Scientist: The target is NuoE, a subunit of bacterial NADH-quinone oxidoreductase.

Target: MEANMCEKNCMDEKLANEMKELLKNYSQDKSNLIQILNEVQEKYGYIPKQSQIEISNYLSIPMAEIYGVITFYSRFTLEPKGKYNISVCLGTACFVKGSQAILDRLKERLKIDEGGTTPDGKFSIDATRCVGACGLAPVFTINNEVYGKATVKKLDEVLDEYMKKED

Starting minibinder: DEKELIKLVEKFLDKDGFIDFEKFMKYIEDNPDDKLIKKYLKKNKNDPELVVMNFHYLYRLLKQ

Co-folded model of the target and the binder:
Amino acid sequence: MEANMCEKNCMDEKLANEMKELLKNYSQDKSNLIQILNEVQEKYGYIPKQSQIEISNYLSIPMAEIYGVITFYSRFTLEPKGKYNISVCLGTACFVKGSQAILDRLKERLKIDEGGTTPDGKFSIDATRCVGACGLAPVFTINNEVYGKATVKKLDEVLDEYMKKED
Amino acid sequence: DEKELIKLVEKFLDKDGFIDFEKFMKYIEDNPDDKLIKKYLKKNKNDPELVVMNFHYLYRLLKQ
Repeated sequence: MEANMCEKNCMDEKLANEMKELLKNYSQDKSNLIQILNEVQEKYGYIPKQSQIEISNYLSIPMAEIYGVITFYSRFTLEPKGKYNISVCLGTACFVKGSQAILDRLKERLKIDEGGTTPDGKFSIDATRCVGACGLAPVFTINNEVYGKATVKKLDEVLDEYMKKED
Repeated sequence: DEKELIKLVEKFLDKDGFIDFEKFMKYIEDNPDDKLIKKYLKKNKNDPELVVMNFHYLYRLLKQ
């Protein structure tokens, strides 16, 4: 058995065992999904794929549904956040005013999908159905800085500035 | 019970079926002594965001 395969299998087994111990505190009721995902998010900083598998088996929820819940709620992430987390609001007001074009440009520039992190760990993309007022629609944020009345041009300018920081 | 949860969640759905998180979270913060809200606040570490997420997911389960 190759060393890399052994290390990968041992890490997957460790995570699976940790998930089984966490899940013992919950009944196998689908109504516990949000609480379980939150505990996993707090423990690991994201929702690992192995955790999704263990939850799917335990609650009898298809992987696609678990993935949909994780990507629907901004509280959960599929990967640890990048150094600069860029969040795009896709709420109704922002969507009407063109937030999809902003998200599409962001994915094009960073070559990752929403919920992803660039390979260098510098940027991550988040798309939410928005919690909080979107009076400045369309809105995107980078960490805690808010950029309202956003355009694709503004996004490009802001990204260029951030990309110059510490390549 | 389940009927109460459905009625509560439906107050905060828009016509497209999306939940108004800001409005719902404010309602939870303003009504901490409501029996159903109090139960789910206690279950979710008194975090209104988690309560809304929990209610919304349960609503989807009950409507299927």

How does the binder sit?

Colleague: Every structure and outcome here is a computed estimate, with nothing measured. The binder's fourth helix lays L50, M53, H56, Y57, L58 and L61 across a largely helical target surface that includes I34, V69, F72 and Y73. Binder D47 and E49 form salt bridges with target R75, and binder K45 pairs with target E42. Binder F21 and K43 rest against target Y73 and Q35, respectively.

Scientist: What does M53F do, in the fourth helix?

Colleague: The modelled interface is essentially unchanged. Phenylalanine keeps methionine's contacts with target I34, Y73 and R75 but loses F76, while binder H56 and Y57 add contacts with Y73. These shifts may cancel out. The starting design remains the incumbent.

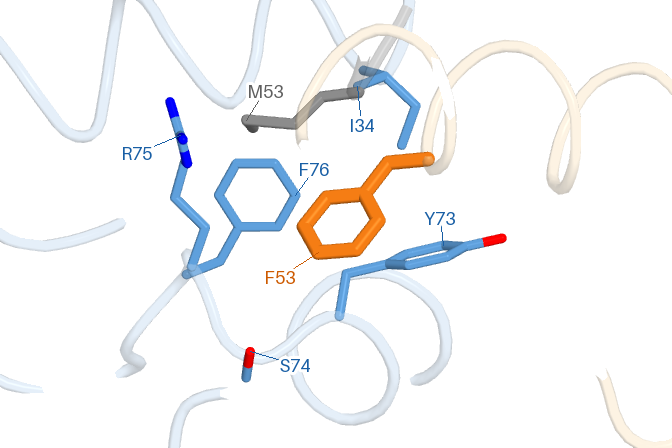
M53F near target I34, Y73, R75 and F76, with the old side chain gray, the new one orange and target residues blue. Throughout, dashed lines are the polar contacts of just the one model drawn; a bond that most other predictions lack is treated as absent in the text.

Scientist: And F21Y/D47N, in the second helix and a loop?

Colleague: That design is inferior by the score. Tyrosine only grazes target Y73, where phenylalanine nestles, and neutral asparagine gives up the salt bridge to target R75. Either loss could be responsible.

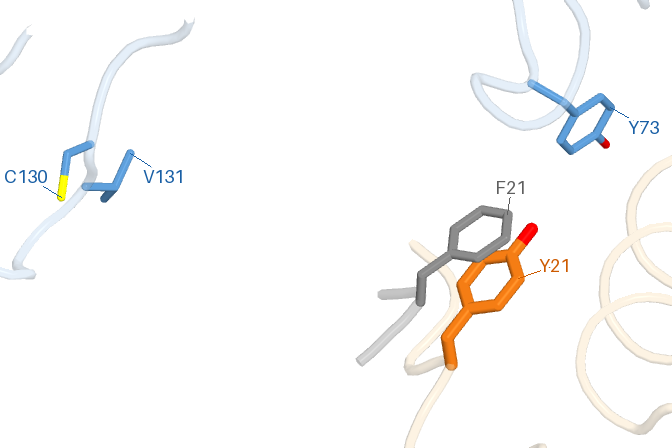
F21Y beside target Y73, C130 and V131.

Scientist: How does K45H/Y57M fare?

Colleague: It is predicted to weaken binding greatly. Histidine loses the loop's salt bridge to target E42. Methionine retains target I34 but lacks tyrosine's reach to L33 and V69 and its hydrogen bond to E65. The two effects cannot be separated.

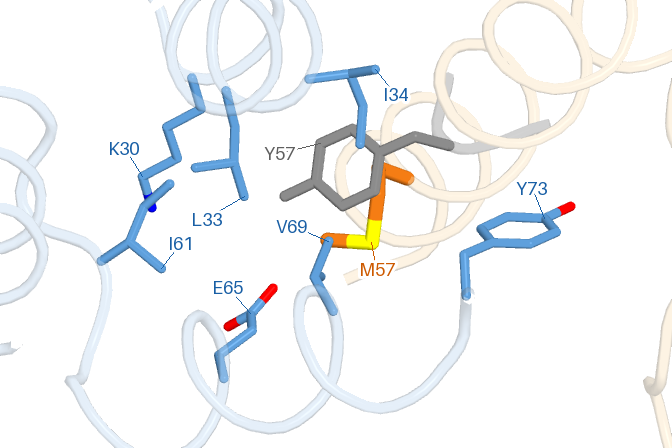
Y57M among target L33, I34, E65, V69 and Y73.

Scientist: What about D47Y/L50D?

Colleague: The modelled interface deteriorates sharply. The binder cannot be placed reliably, so the new contacts are unknown. Removing both an acid paired with target R75 and a leucine lying against N38 and R75 plausibly undermines that patch.

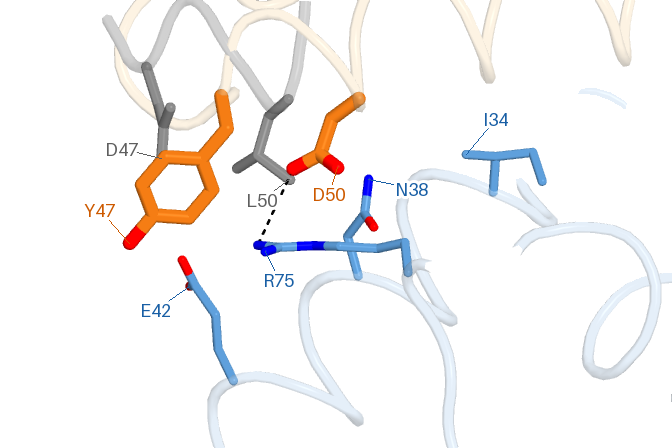
L50D and D47Y near target I34, N38, E42 and R75.

Scientist: Take E49Q alone, in the fourth helix.

Colleague: The modelled interaction gets weaker. Glutamine has glutamate's shape without its charge, and the salt bridge to target R75 fades to a glancing contact. Binder F21 also slips off target Y73. The charge appears to matter.

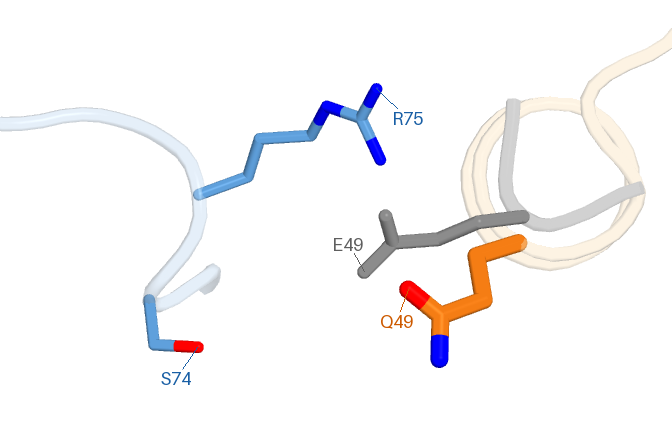
E49Q beside target S74 and R75.

Scientist: What happens with N44S/L61Y, in the third and fourth helices?

Colleague: It is inferior to the incumbent by the score. Serine hydrogen-bonds to target Q35, which asparagine only brushes, but binder K43 loses its contact there. Tyrosine meets target K30 as leucine does. The new bond evidently falls short of compensating.

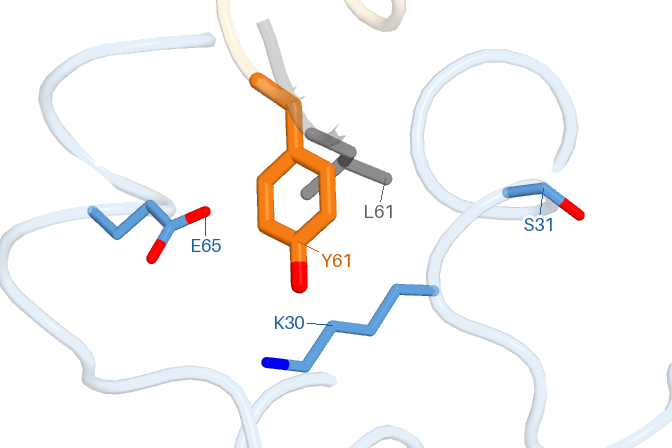
L61Y near target K30, S31 and E65.

Scientist: And M53F/Y57K?

Colleague: Predicted binding weakens drastically, and no dependable placement emerges. Since M53F alone is tolerated, suspicion falls on Y57K, which would put a charge where a ring covers the target's nonpolar L33, I34 and V69.

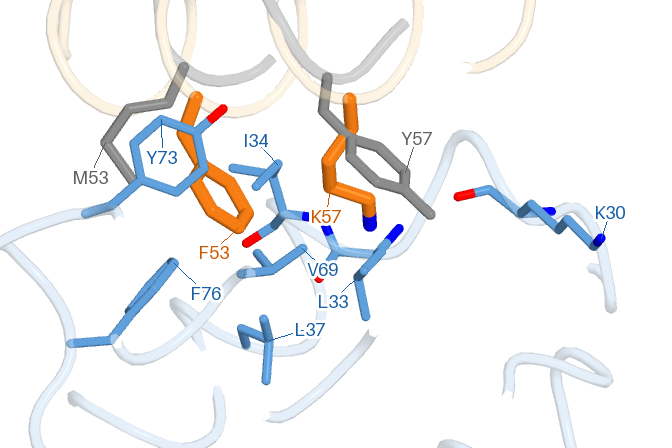
M53F/Y57K laid onto the earlier design's pose, near target L33, I34, V69, Y73 and F76.

Scientist: How about K43M/L61Y?

Colleague: The modelled interface deteriorates. Methionine preserves the third helix's contact with target Q35, and tyrosine adds a hydrogen bond to target K30, so the contacts don't explain it. Both designs with L61Y fall behind, though neither isolates it.

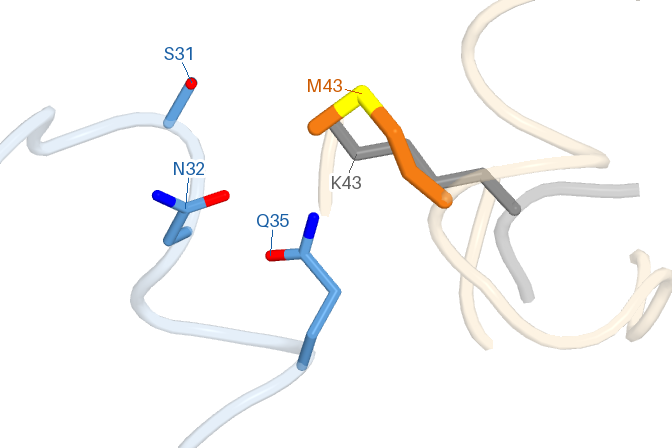
K43M beside target S31, N32 and Q35.

Scientist: What does L50E do by itself?

Colleague: It is predicted to weaken binding. Glutamate keeps leucine's contact with target N38 but loses R75, forming no salt bridge despite the opposite charge. This position seems to need a nonpolar surface against the arginine.

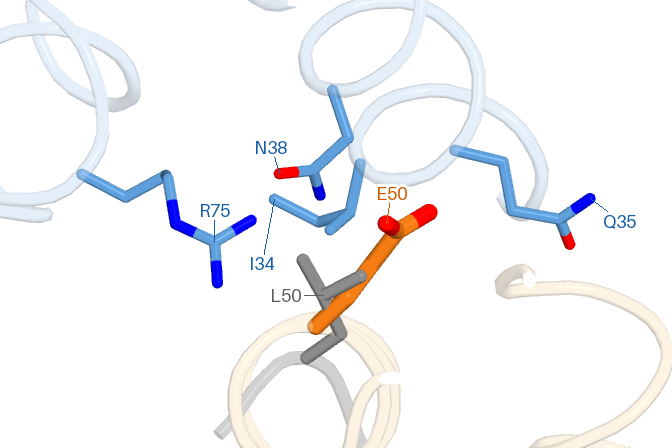
L50E near target I34, N38 and R75.

Scientist: And K43R/D47M?

Colleague: The modelled interaction becomes weaker. Arginine trades contact with target Q35 for a hydrogen bond to N32, methionine cannot form the salt bridge to target R75, and binder F21 leaves target Y73. Each design lacking D47 suffers, but always with another substitution present.

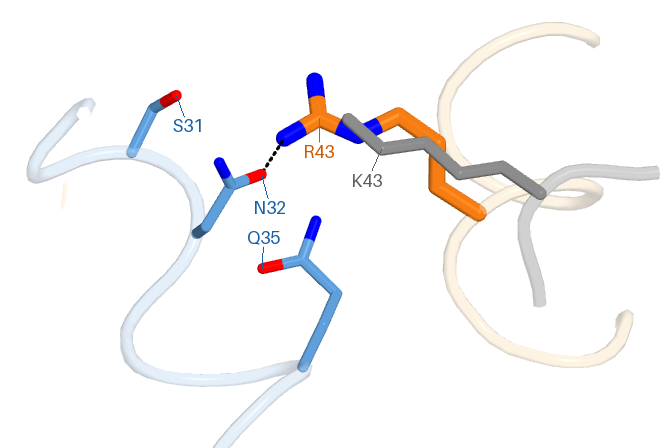
K43R beside target S31, N32 and Q35.

Scientist: What comes of F18L/N54S?

Colleague: The modelled interface improves, making this the incumbent. Loop position 18 has no lasting target contact either way. In the fourth helix, asparagine only skims target S31, I34 and Q35, whereas serine hydrogen-bonds to Q35. Binder N44 now bonds to Q35 too, although L61 loses target K30. The smaller serine may fit better, but the credit belongs to the pair.

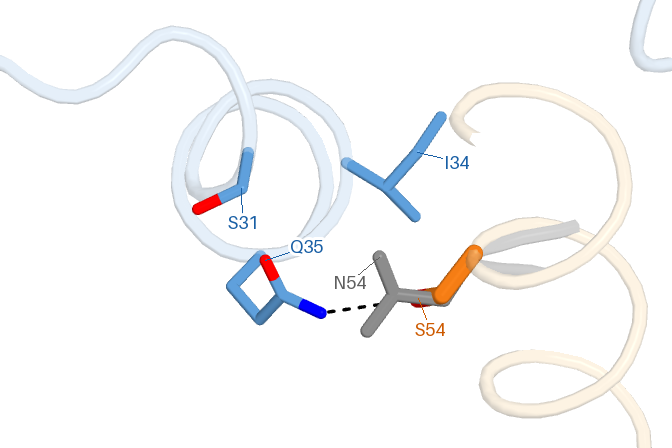
N54S near target S31, I34 and Q35.

Scientist: With those carried forward, what about N46Y?

Colleague: By the score, it is inferior. Neither loop residue holds onto the target. Binder L61 regains target K30 while F21 loses target Y73, so the effect may be indirect, perhaps through the loop's shape.

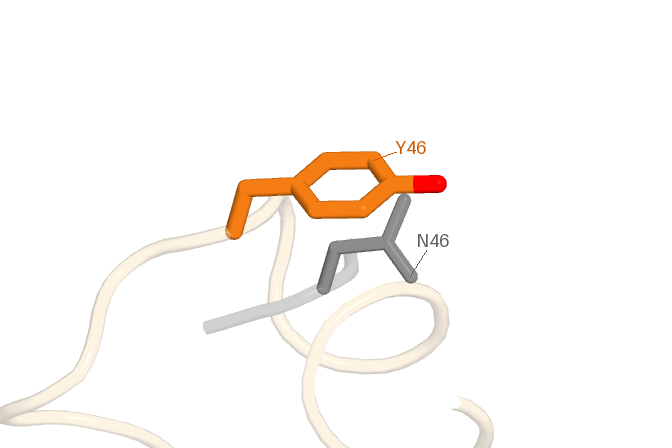
N46Y, with no target residue close enough to draw.

Scientist: And R60Y, in the fourth helix?

Colleague: This substitution is predicted to strengthen binding, and it joins F18L/N54S in the incumbent. Arginine hardly reaches target F72, whereas tyrosine lies against target E65, and binder L61 returns to target K30. The broad ring probably helps seat this end of the helix.

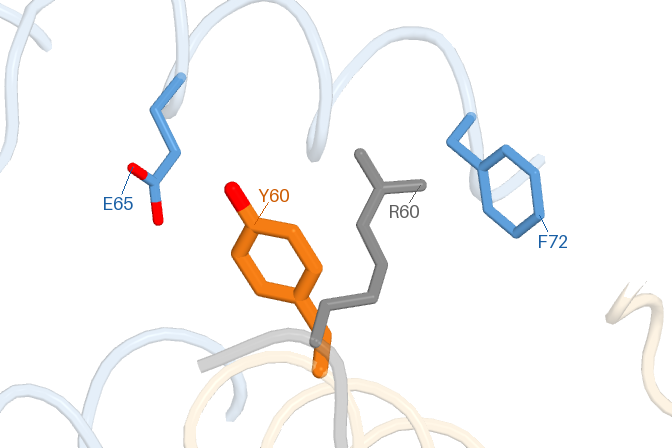
R60Y beside target E65 and F72.

Scientist: How does F21M compare?

Colleague: The modelled interaction stays about level, so the incumbent stands. Methionine gives up phenylalanine's contact with target Y73, suggesting that contact is dispensable. That makes the lost charge a likelier culprit in F21Y/D47N, without clearing the tyrosine.

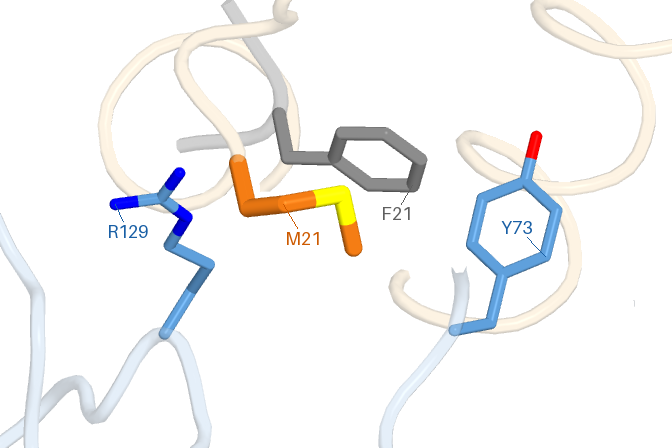
F21M near target Y73 and R129.

Scientist: What about K43T/L58T?

Colleague: Predicted binding hardly changes, and neither substitution is kept. Position 43 only brushes target Q35 either way. Threonine 58 draws back from target S31, which binder L61 picks up. Binder N44 and S54 both lose their hydrogen bonds to Q35, so those bonds may not be essential.

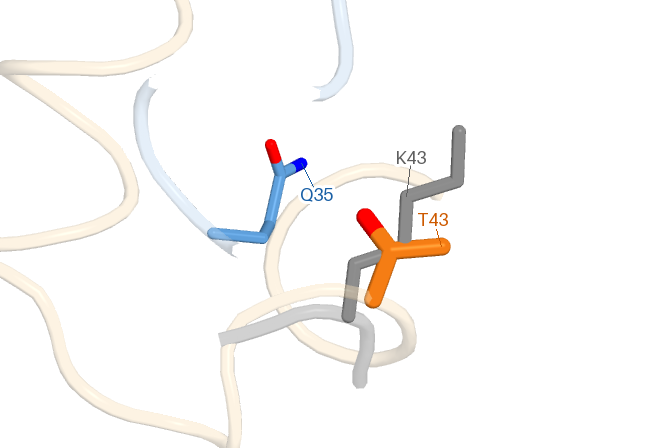
K43T beside target Q35.

Scientist: And E49K/Y57V?

Colleague: The modelled interface deteriorates severely. Lysine reverses the charge beside target R75 and loses the salt bridge. Valine touches target I34, V69 and Y73 but forfeits L33 and the bond to E65. Binder Y60 and L61 lose their contacts too, and new ones from K43 and S54 apparently cannot compensate. Both substitutions could contribute.

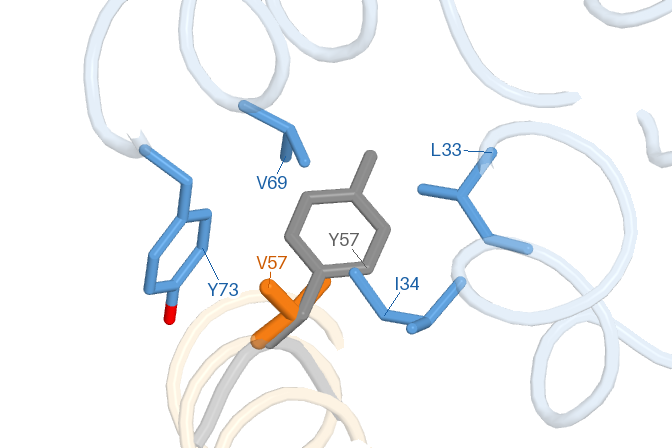
Y57V near target L33, I34, V69 and Y73, with the old binder laid onto the new pose.

Scientist: Which design is best overall?

Colleague: F18L/N54S/R60Y, which is far superior to the start by the score and has a confidently predicted interface.

Its sequence is: DEKELIKLVEKFLDKDGLIDFEKFMKYIEDNPDDKLIKKYLKKNKNDPELVVMSFHYLYYLLKQ

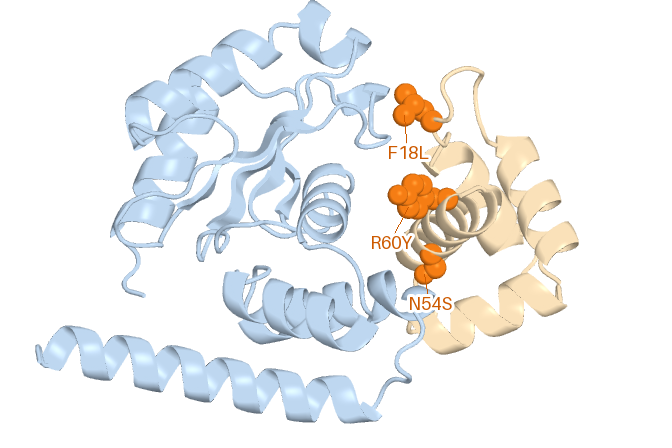
The final complex, with the target pale blue, the binder pale orange and side chains that differ from the start as orange spheres.

Scientist: So what does this target want from a binder?

Colleague: The predictions favor a helix that covers the nonpolar patch around target I34, with acids beside target R75. On the binder, that means nonpolar L50, methionine or phenylalanine at 53, and tyrosine at 57, which both covers the patch and bonds to target E65. Every design replacing Y57 falls far behind, though always with a second substitution. E49 should stay acidic, and probably D47 too. Tyrosine suits position 60, and small, polar S54 is favored in company with L18.

Positions 21, 43 and 58 tolerate some change. The predictions argue against removing the acids, charging position 50, or putting tyrosine at 46 or, less certainly, 61. An added hydrogen bond does not by itself promise a better modelled interface.